# Mutating a nanobody against RhaR

The target is the L-rhamnose operon transcriptional activator RhaR, from Gammaproteobacteria.

Target sequence: MLLVKEFLDDFPQADVSLEELAQLAGLSPFHLVRTFQKQFGLPPHAYQIQARLRLAKTLLKQGVSISETAQECGFHDQSHLHRHFKKALGITPKQYARP

Starting nanobody, numbered sequentially along the chain: QVQLVESGGGLVQAGGSLRLSCAASGFTDNNYSMWWYRQAPGKEREWVAAISSSGILIWYADSVKGRFTISRDNAKNTVYLQMNSLKPEDTAVYYCNVRKRISSDDYELYWGQGTQVTVSA

A model of the two together, with the target as the first chain:
Amino acid sequence: MLLVKEFLDDFPQADVSLEELAQLAGLSPFHLVRTFQKQFGLPPHAYQIQARLRLAKTLLKQGVSISETAQECGFHDQSHLHRHFKKALGITPKQYARP
Amino acid sequence: QVQLVESGGGLVQAGGSLRLSCAASGFTDNNYSMWWYRQAPGKEREWVAAISSSGILIWYADSVKGRFTISRDNAKNTVYLQMNSLKPEDTAVYYCNVRKRISSDDYELYWGQGTQVTVSA
Repeated sequence: MLLVKEFLDDFPQADVSLEELAQLAGLSPFHLVRTFQKQFGLPPHAYQIQARLRLAKTLLKQGVSISETAQECGFHDQSHLHRHFKKALGITPKQYARP
Repeated sequence: QVQLVESGGGLVQAGGSLRLSCAASGFTDNNYSMWWYRQAPGKEREWVAAISSSGILIWYADSVKGRFTISRDNAKNTVYLQMNSLKPEDTAVYYCNVRKRISSDDYELYWGQGTQVTVSA
């Protein structure tokens, strides 16, 4: 489980399948999700979204555009980033970035 | 004060090889991932290869899989990029990037100055 968490923390933008993560852990996909959620409180997919949002916050503070931030963090597009960012932080990426 | 110094760039013919290095200094530990990015003229910067803080996890962009190999030497705080079977499309400035998780809510990001790689036909 720590190796899967390290992967998601260090490579949040990675386009990785549940099966690939399960192979890394030496588990079936079903057992990976159950065990990861028990240890870390979230399924791997939800954990990855949080890691992507953490990276997005740093990029926005550094003045990276919203579109470049979405691409760098592995979100499909700016709208995908906007939706998750607002759901998690309560404000839009534009509001979070410096005026 | 953190410094990243890239080296190993140059001019090489297609099919040739180069080995890039990035020496990191000013960190208090090795708990950071190391990344190679590149930027060709007129294009956006793109990631190429990454290696995790433990050195166990390695990830490549599809365009370089099987040709490039990333490794790190934590005793020297240095990451390497072995580039084989080089193509003119690999011509770019190559940048080293360090990513260090500071807290559950924050990362530190550091960039090197870049090293030029030119692959002639």

Every complex here is a computed model, and every binding outcome is a prediction drawn from those models rather than a measurement.

## 1. L109->S

With L109->S in CDR3, predicted binding is reduced relative to the starting design. The leucine lies against L55, T58 and L59 on a target helix, whereas the serine mutant cannot be placed on the target with confidence. Serine is probably too short to cover that largely nonpolar patch.

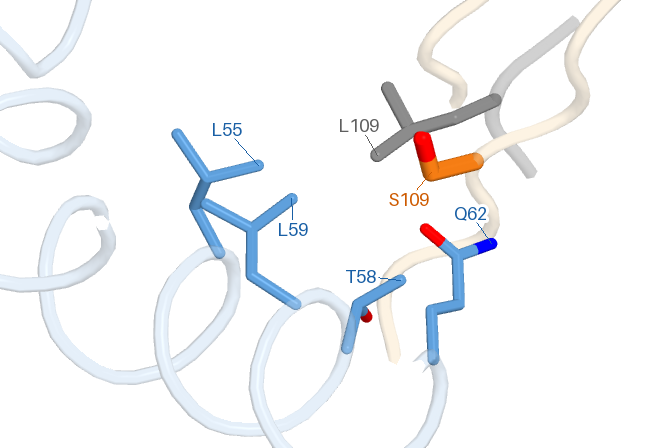
L109->S beside target L55, T58, L59 and Q62, with the old side chain in gray, the new one in orange and target residues in blue. In every panel, a dashed line is a polar contact in that particular model; the discussion ignores those that don't recur across predictions.

## 2. A50->F

The CDR2 mutant A50->F scores below the starting design. Alanine's methyl group touches target F11, a loop residue that binder W35, L57 and W59 also surround. No reliable complex emerges with phenylalanine, and the likely reason is that this crowded spot has no room for another ring.

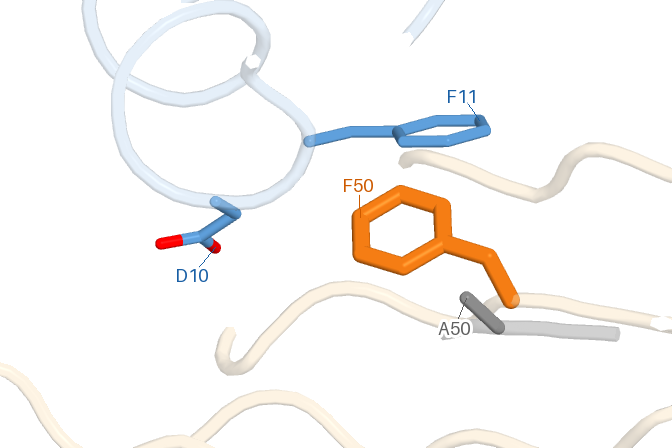
A50->F with target D10 and F11.

## 3. S52->M

S52->M, also in CDR2, reduces predicted binding. The serine hydrogen-bonds to target E6 and fits closely against E6, D10 and F11. Methionine is longer and has no hydroxyl to donate that bond. Either difference could matter, and the mutant's pose is too uncertain to tell them apart.

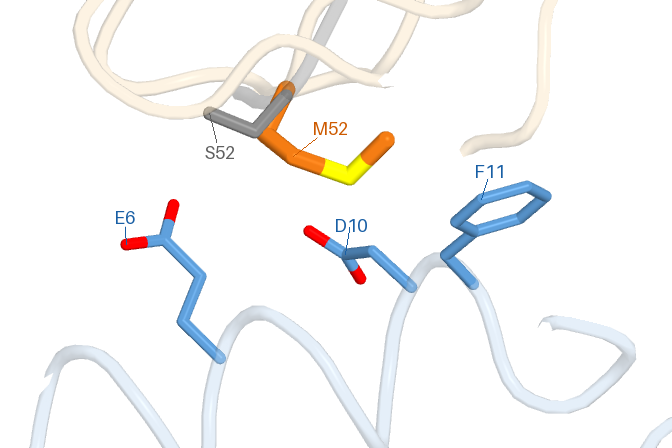
S52->M among target E6, D10 and F11.

## 4. L57->D and R99->Q

Pairing L57->D in CDR2 with R99->Q in CDR3 gives a mutant that scores below the starting design. Binder L57 occupies a mostly hydrophobic patch formed by target L3, E6, F7, F11 and L24, while R99 hydrogen-bonds to target Q13 and makes a salt bridge with E72. The mutant has no dependable placement. Burying a carboxylate beside target E6 should be costly, although this pair cannot separate the effects of its mutations.

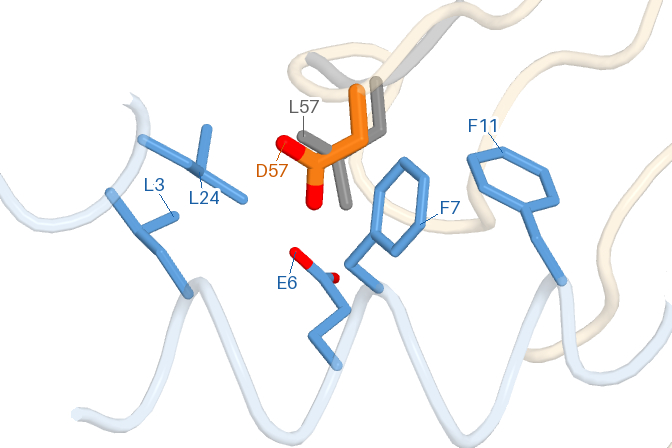
L57->D with target L3, E6, F7, F11 and L24.

## 5. S33->N and Y107->N

Predicted binding is reduced when S33->N in CDR1 accompanies Y107->N in CDR3. Binder S33 touches target D10. Y107 rests on target R54 and L55, hydrogen-bonds to the backbone of D9 and uses its own backbone to bond with T58. Asparagine would presumably cover less of that helix, but the new contacts cannot be modelled reliably, and the change at 33 may contribute too.

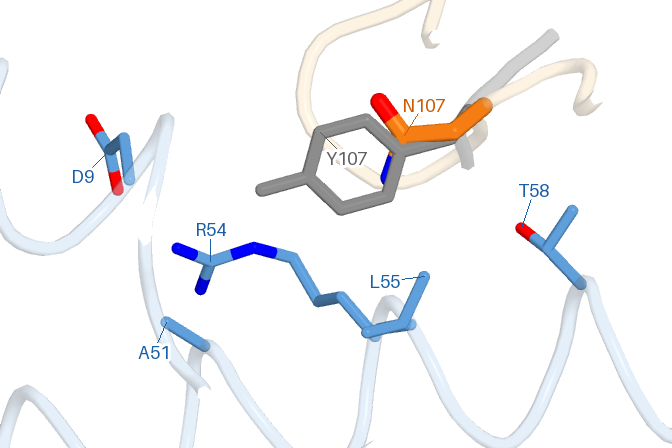
Y107->N near target D9, R54, L55 and T58.

## 6. S52->E

The S52->E mutant scores below the starting design. A small CDR2 hydrogen-bond donor to target E6 becomes a longer, negatively charged side chain next to both E6 and D10, and no convincing pose results. Charge repulsion plausibly adds to a problem of size.

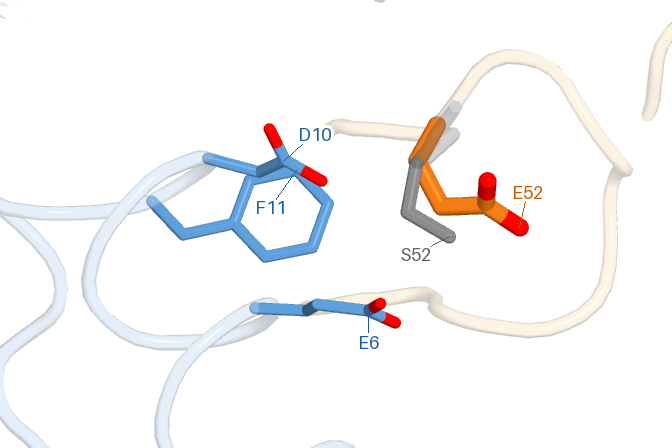
S52->E beside target E6, D10 and F11.

## 7. L57->Q and D105->S

Together, L57->Q in CDR2 and D105->S in CDR3 reduce predicted binding. Binder D105 bonds to target K57 through its own backbone, which serine could in principle still do. Glutamine at 57 would bring a polar amide to the patch around target F7 and F11. That makes it the likelier cause, though neither mutation is isolated and the mutant's placement is unresolved.

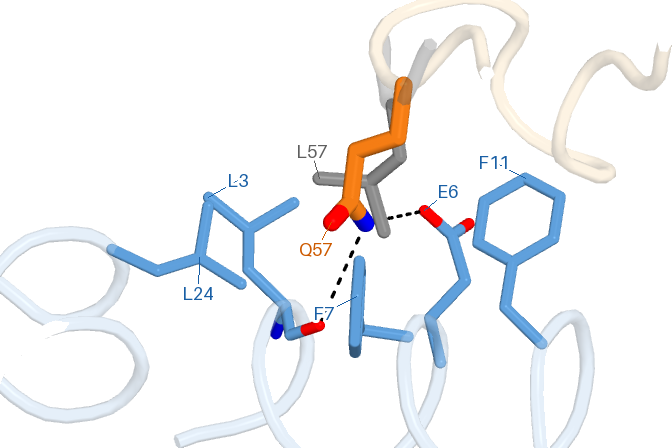
L57->Q with target L3, E6, F7, F11 and L24.

## 8. S33->H and K100->R

The mutant carrying S33->H in CDR1 and K100->R in CDR3 scores below the starting design. Binder K100 has no steady contact with the target, while S33 sits directly against target D10. A histidine ring may be too bulky there. Without a trustworthy pose, however, an effect of arginine on the shape of CDR3 remains possible.

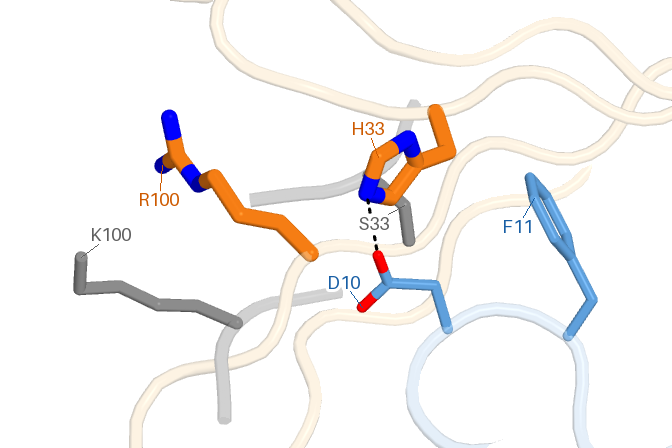
S33->H and K100->R, shown with target D10 and F11.

## 9. W35->L and L109->Q

With W35->L in CDR1 and L109->Q in CDR3, predicted binding is essentially unchanged, and the starting design remains the running best. Binder W35 lies against target F11 and Q13, but leucine only grazes Q13. Likewise, Q109 merely brushes target L59 and Q62, giving up leucine's packing on the helix.

Elsewhere, binder S33 shifts from target D10 to F11, and framework W47 comes against F11 and Q13. Binder S52 loses its bond to E6, and Y37 its packing against E72. The new contacts may offset these losses, so neither mutation is necessarily harmless alone.

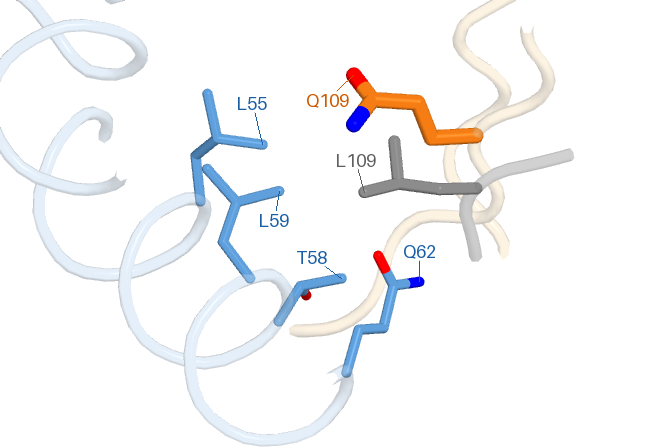
L109->Q beside target L55, T58, L59 and Q62.

## 10. W59->R

W59->R in CDR2 improves predicted binding, and this mutant becomes the running best. Tryptophan contacts target F11 and A14; arginine keeps both and also reaches F7, while binder R99 loses its hydrogen bond to target Q13. Arginine's flexible aliphatic stem can lie along aromatic rings, and its positive tip may suit this acidic stretch of the target.

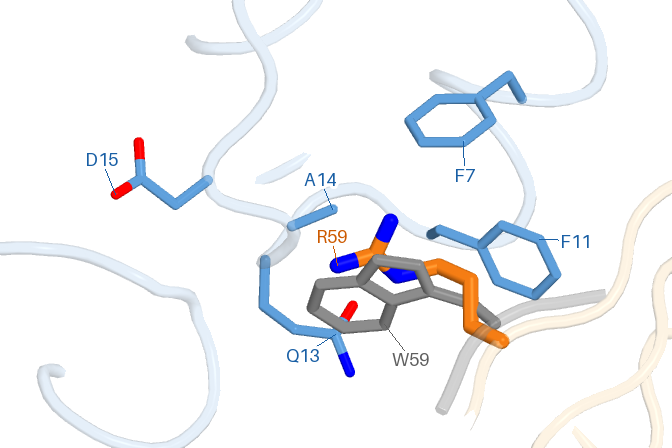
W59->R with target F7, F11, Q13, A14 and D15.

## 11. A50->L and L109->F

Adding A50->L in CDR2 and L109->F in CDR3 sharply reduces predicted binding. In the running best, A50 touches target F11 and L109 rests on target L55 and T58. Both replacements stay hydrophobic but add bulk, and the mutant finds no well-defined position on the target. Crowding at 50 would agree with the A50->F result, although the ring at 109 could also be responsible.

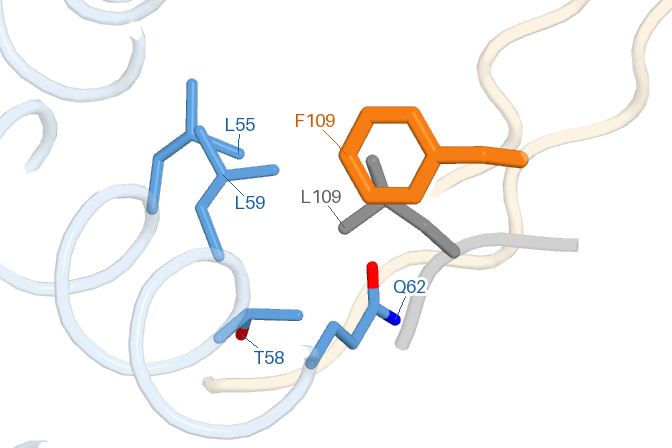
L109->F near target L55, T58, L59 and Q62.

## 12. S52->N

On its own, S52->N scores far below the running best. Asparagine makes only glancing contact with target E6, D10 and F11, and serine's bond to E6 is gone. The neighbours suffer as well: binder S53 loses its hydrogen bonds to target D10, and S33 its packing there. A new salt bridge from binder R59 to target E20 does not compensate. Even a modest enlargement at 52 appears to push this part of CDR2 off the helix.

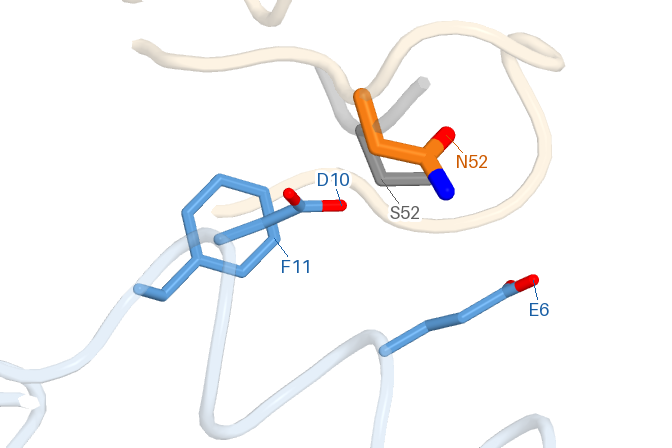
S52->N among target E6, D10 and F11.

## 13. I58->T and R99->Q

Predicted binding is improved by I58->T in CDR2 together with R99->Q in CDR3, and both are carried forward. Binder I58 has no persistent target contact, and threonine only brushes F11. At 99, the salt bridge to target E72 gives way to hydrogen bonds with Q13 and the D10 backbone, plus packing against L55.

Binder S33 also gains a bond to the D10 backbone. R59 leaves target A14 for the D15 backbone and a salt bridge with E20, while framework Y37 lets go of E72. The contacts suggest that glutamine helps settle the binder around target D10, but the gain belongs to the pair. The result also points toward L57->D as the trouble in mutant 4.

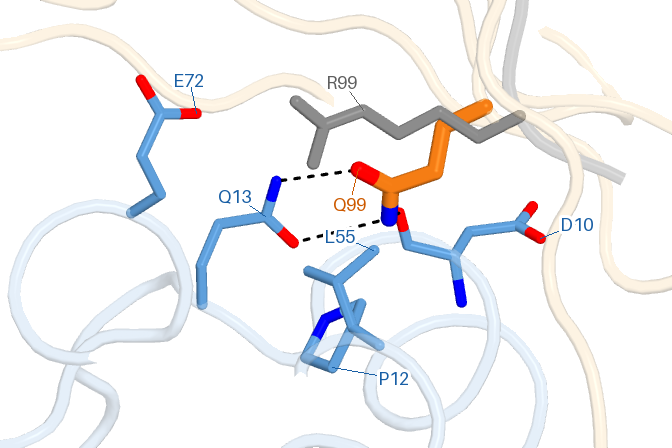
R99->Q with target D10, P12, Q13, L55 and E72.

## 14. S52->F and Q99->R

Combining S52->F with the reversion Q99->R greatly reduces predicted binding. This removes the CDR2 hydroxyl that bonds to target E6 and the CDR3 amide that bonds to D10 and Q13, leaving no credible pose. Since earlier designs accommodate arginine at 99, the large ring at 52 is the stronger suspect.

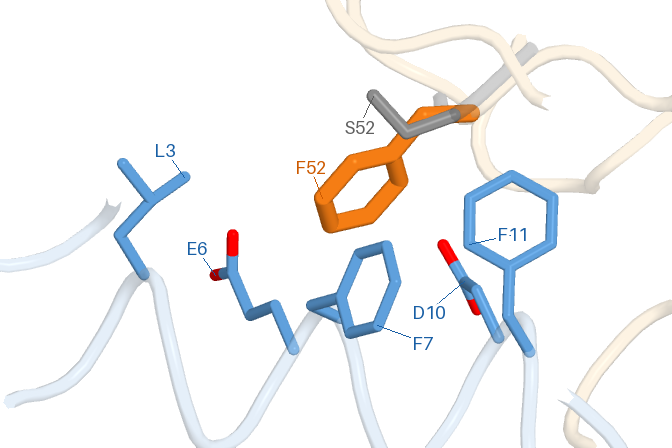
S52->F beside target L3, E6, F7, D10 and F11.

## 15. L57->I and Y107->W

The mutant with L57->I in CDR2 and Y107->W in CDR3 scores far below the running best. Isoleucine keeps leucine's contacts and adds target L24. Tryptophan retains the packing on target P12, R54 and L55 and the backbone bond to T58, and leans on T58 too, but lacks tyrosine's bond to the D9 backbone.

Binder R59 returns from target D15 and E20 to A14, Q99 loses its bond to D10, and D105 gains a salt bridge with K57. These mixed changes do not explain so large a drop.

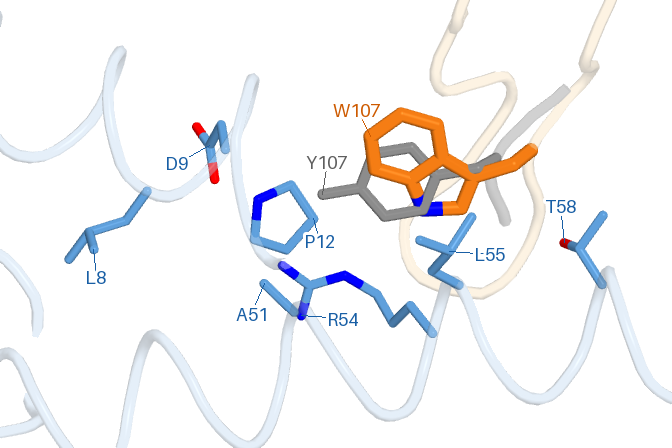
Y107->W with target D9, P12, R54, L55 and T58.

## 16. S53->N and Y107->L

The mutant with S53->N in CDR2 and Y107->L in CDR3 scores above the running best and replaces it. Asparagine preserves serine's side-chain and backbone hydrogen bonds to target D10. Leucine keeps the packing on target R54 and L55 and the backbone bond to T58, while giving up D9 and P12.

Binder R101 now lies against target R54, but R59 and Q99 lose their bonds to the target backbone. The contacts alone do not account for the gain. A compact hydrophobe may fit better at 107, or asparagine may meet D10 more comfortably.

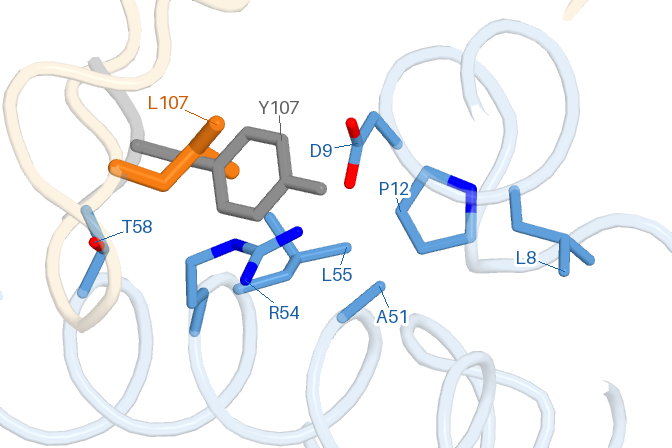
Y107->L with target D9, P12, R54, L55 and T58.

## 17. L109->P

L109->P strongly reduces predicted binding and is not kept. Leucine covers target L55 and T58, whereas the proline mutant cannot be positioned reliably. Proline has less reach, restricts the backbone and lacks an amide hydrogen, so it may also distort the adjoining CDR3 segment that bonds to the target helix.

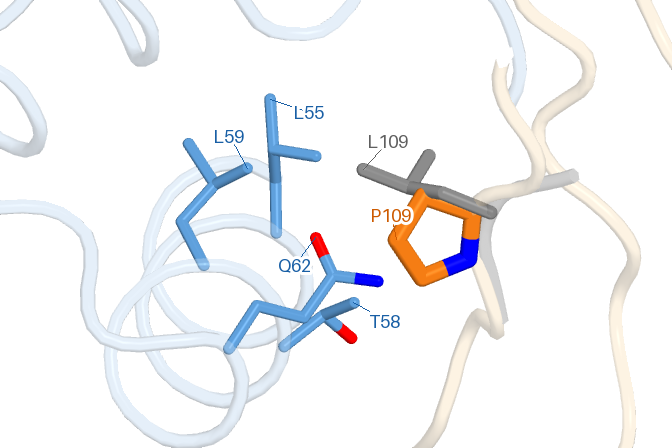
L109->P beside target L55, T58, L59 and Q62.

## The overall best and what the predictions favor

Mutant 16 is the overall best, carrying S53->N, I58->T, W59->R, R99->Q and Y107->L. It scores far above the starting design, and its interface is modelled with moderate confidence.

Final sequence: QVQLVESGGGLVQAGGSLRLSCAASGFTDNNYSMWWYRQAPGKEREWVAAISNSGILTRYADSVKGRFTISRDNAKNTVYLQMNSLKPEDTAVYYCNVQKRISSDDLELYWGQGTQVTVSA

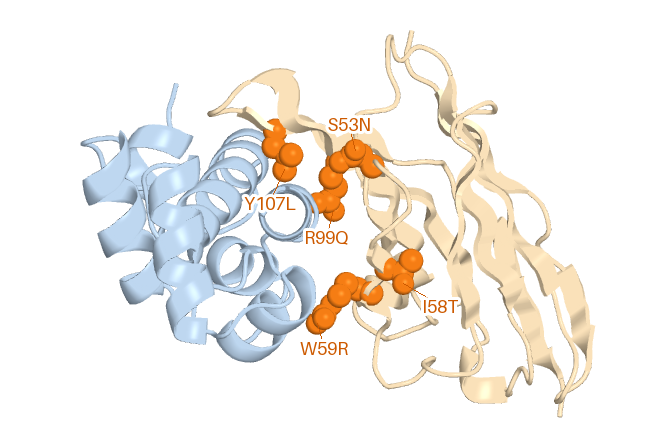
The whole final complex, with the target in pale blue, the binder in pale orange and side chains that differ from the start as orange spheres.

The predictions favor a binder that encloses target F11 and offers hydrogen bonds to the neighbouring E6 and D10. Binder W35, a small A50 and a hydrophobic L57 supply the packing, with I56 on target L3. Arginine at 59 lies across F7 and F11, and is the only improvement isolated by a single mutation. Compact polar side chains at binder 33, 52, 53 and 54 meet the acidic residues. Serine at 52 is the clearest preference, as every replacement tried reduces predicted binding.

Along the target helix from R54 to T58, the favored CDR3 makes backbone hydrogen bonds from 104, 105 and 107 and packs with leucines at 107 and 109. Binder R101 and D106 add salt bridges to target D9 and K57, respectively. L107 is supported only together with N53, and Q99 only together with T58. The Q99 contacts do not persist in the final model, so its role is less certain.

The predictions disfavor extra bulk at binder 50 and 52, and serine or proline at 109. On the weaker evidence of paired mutations, they also disfavor larger residues at 33, polar or beta-branched residues at 57, and asparagine or tryptophan at 107.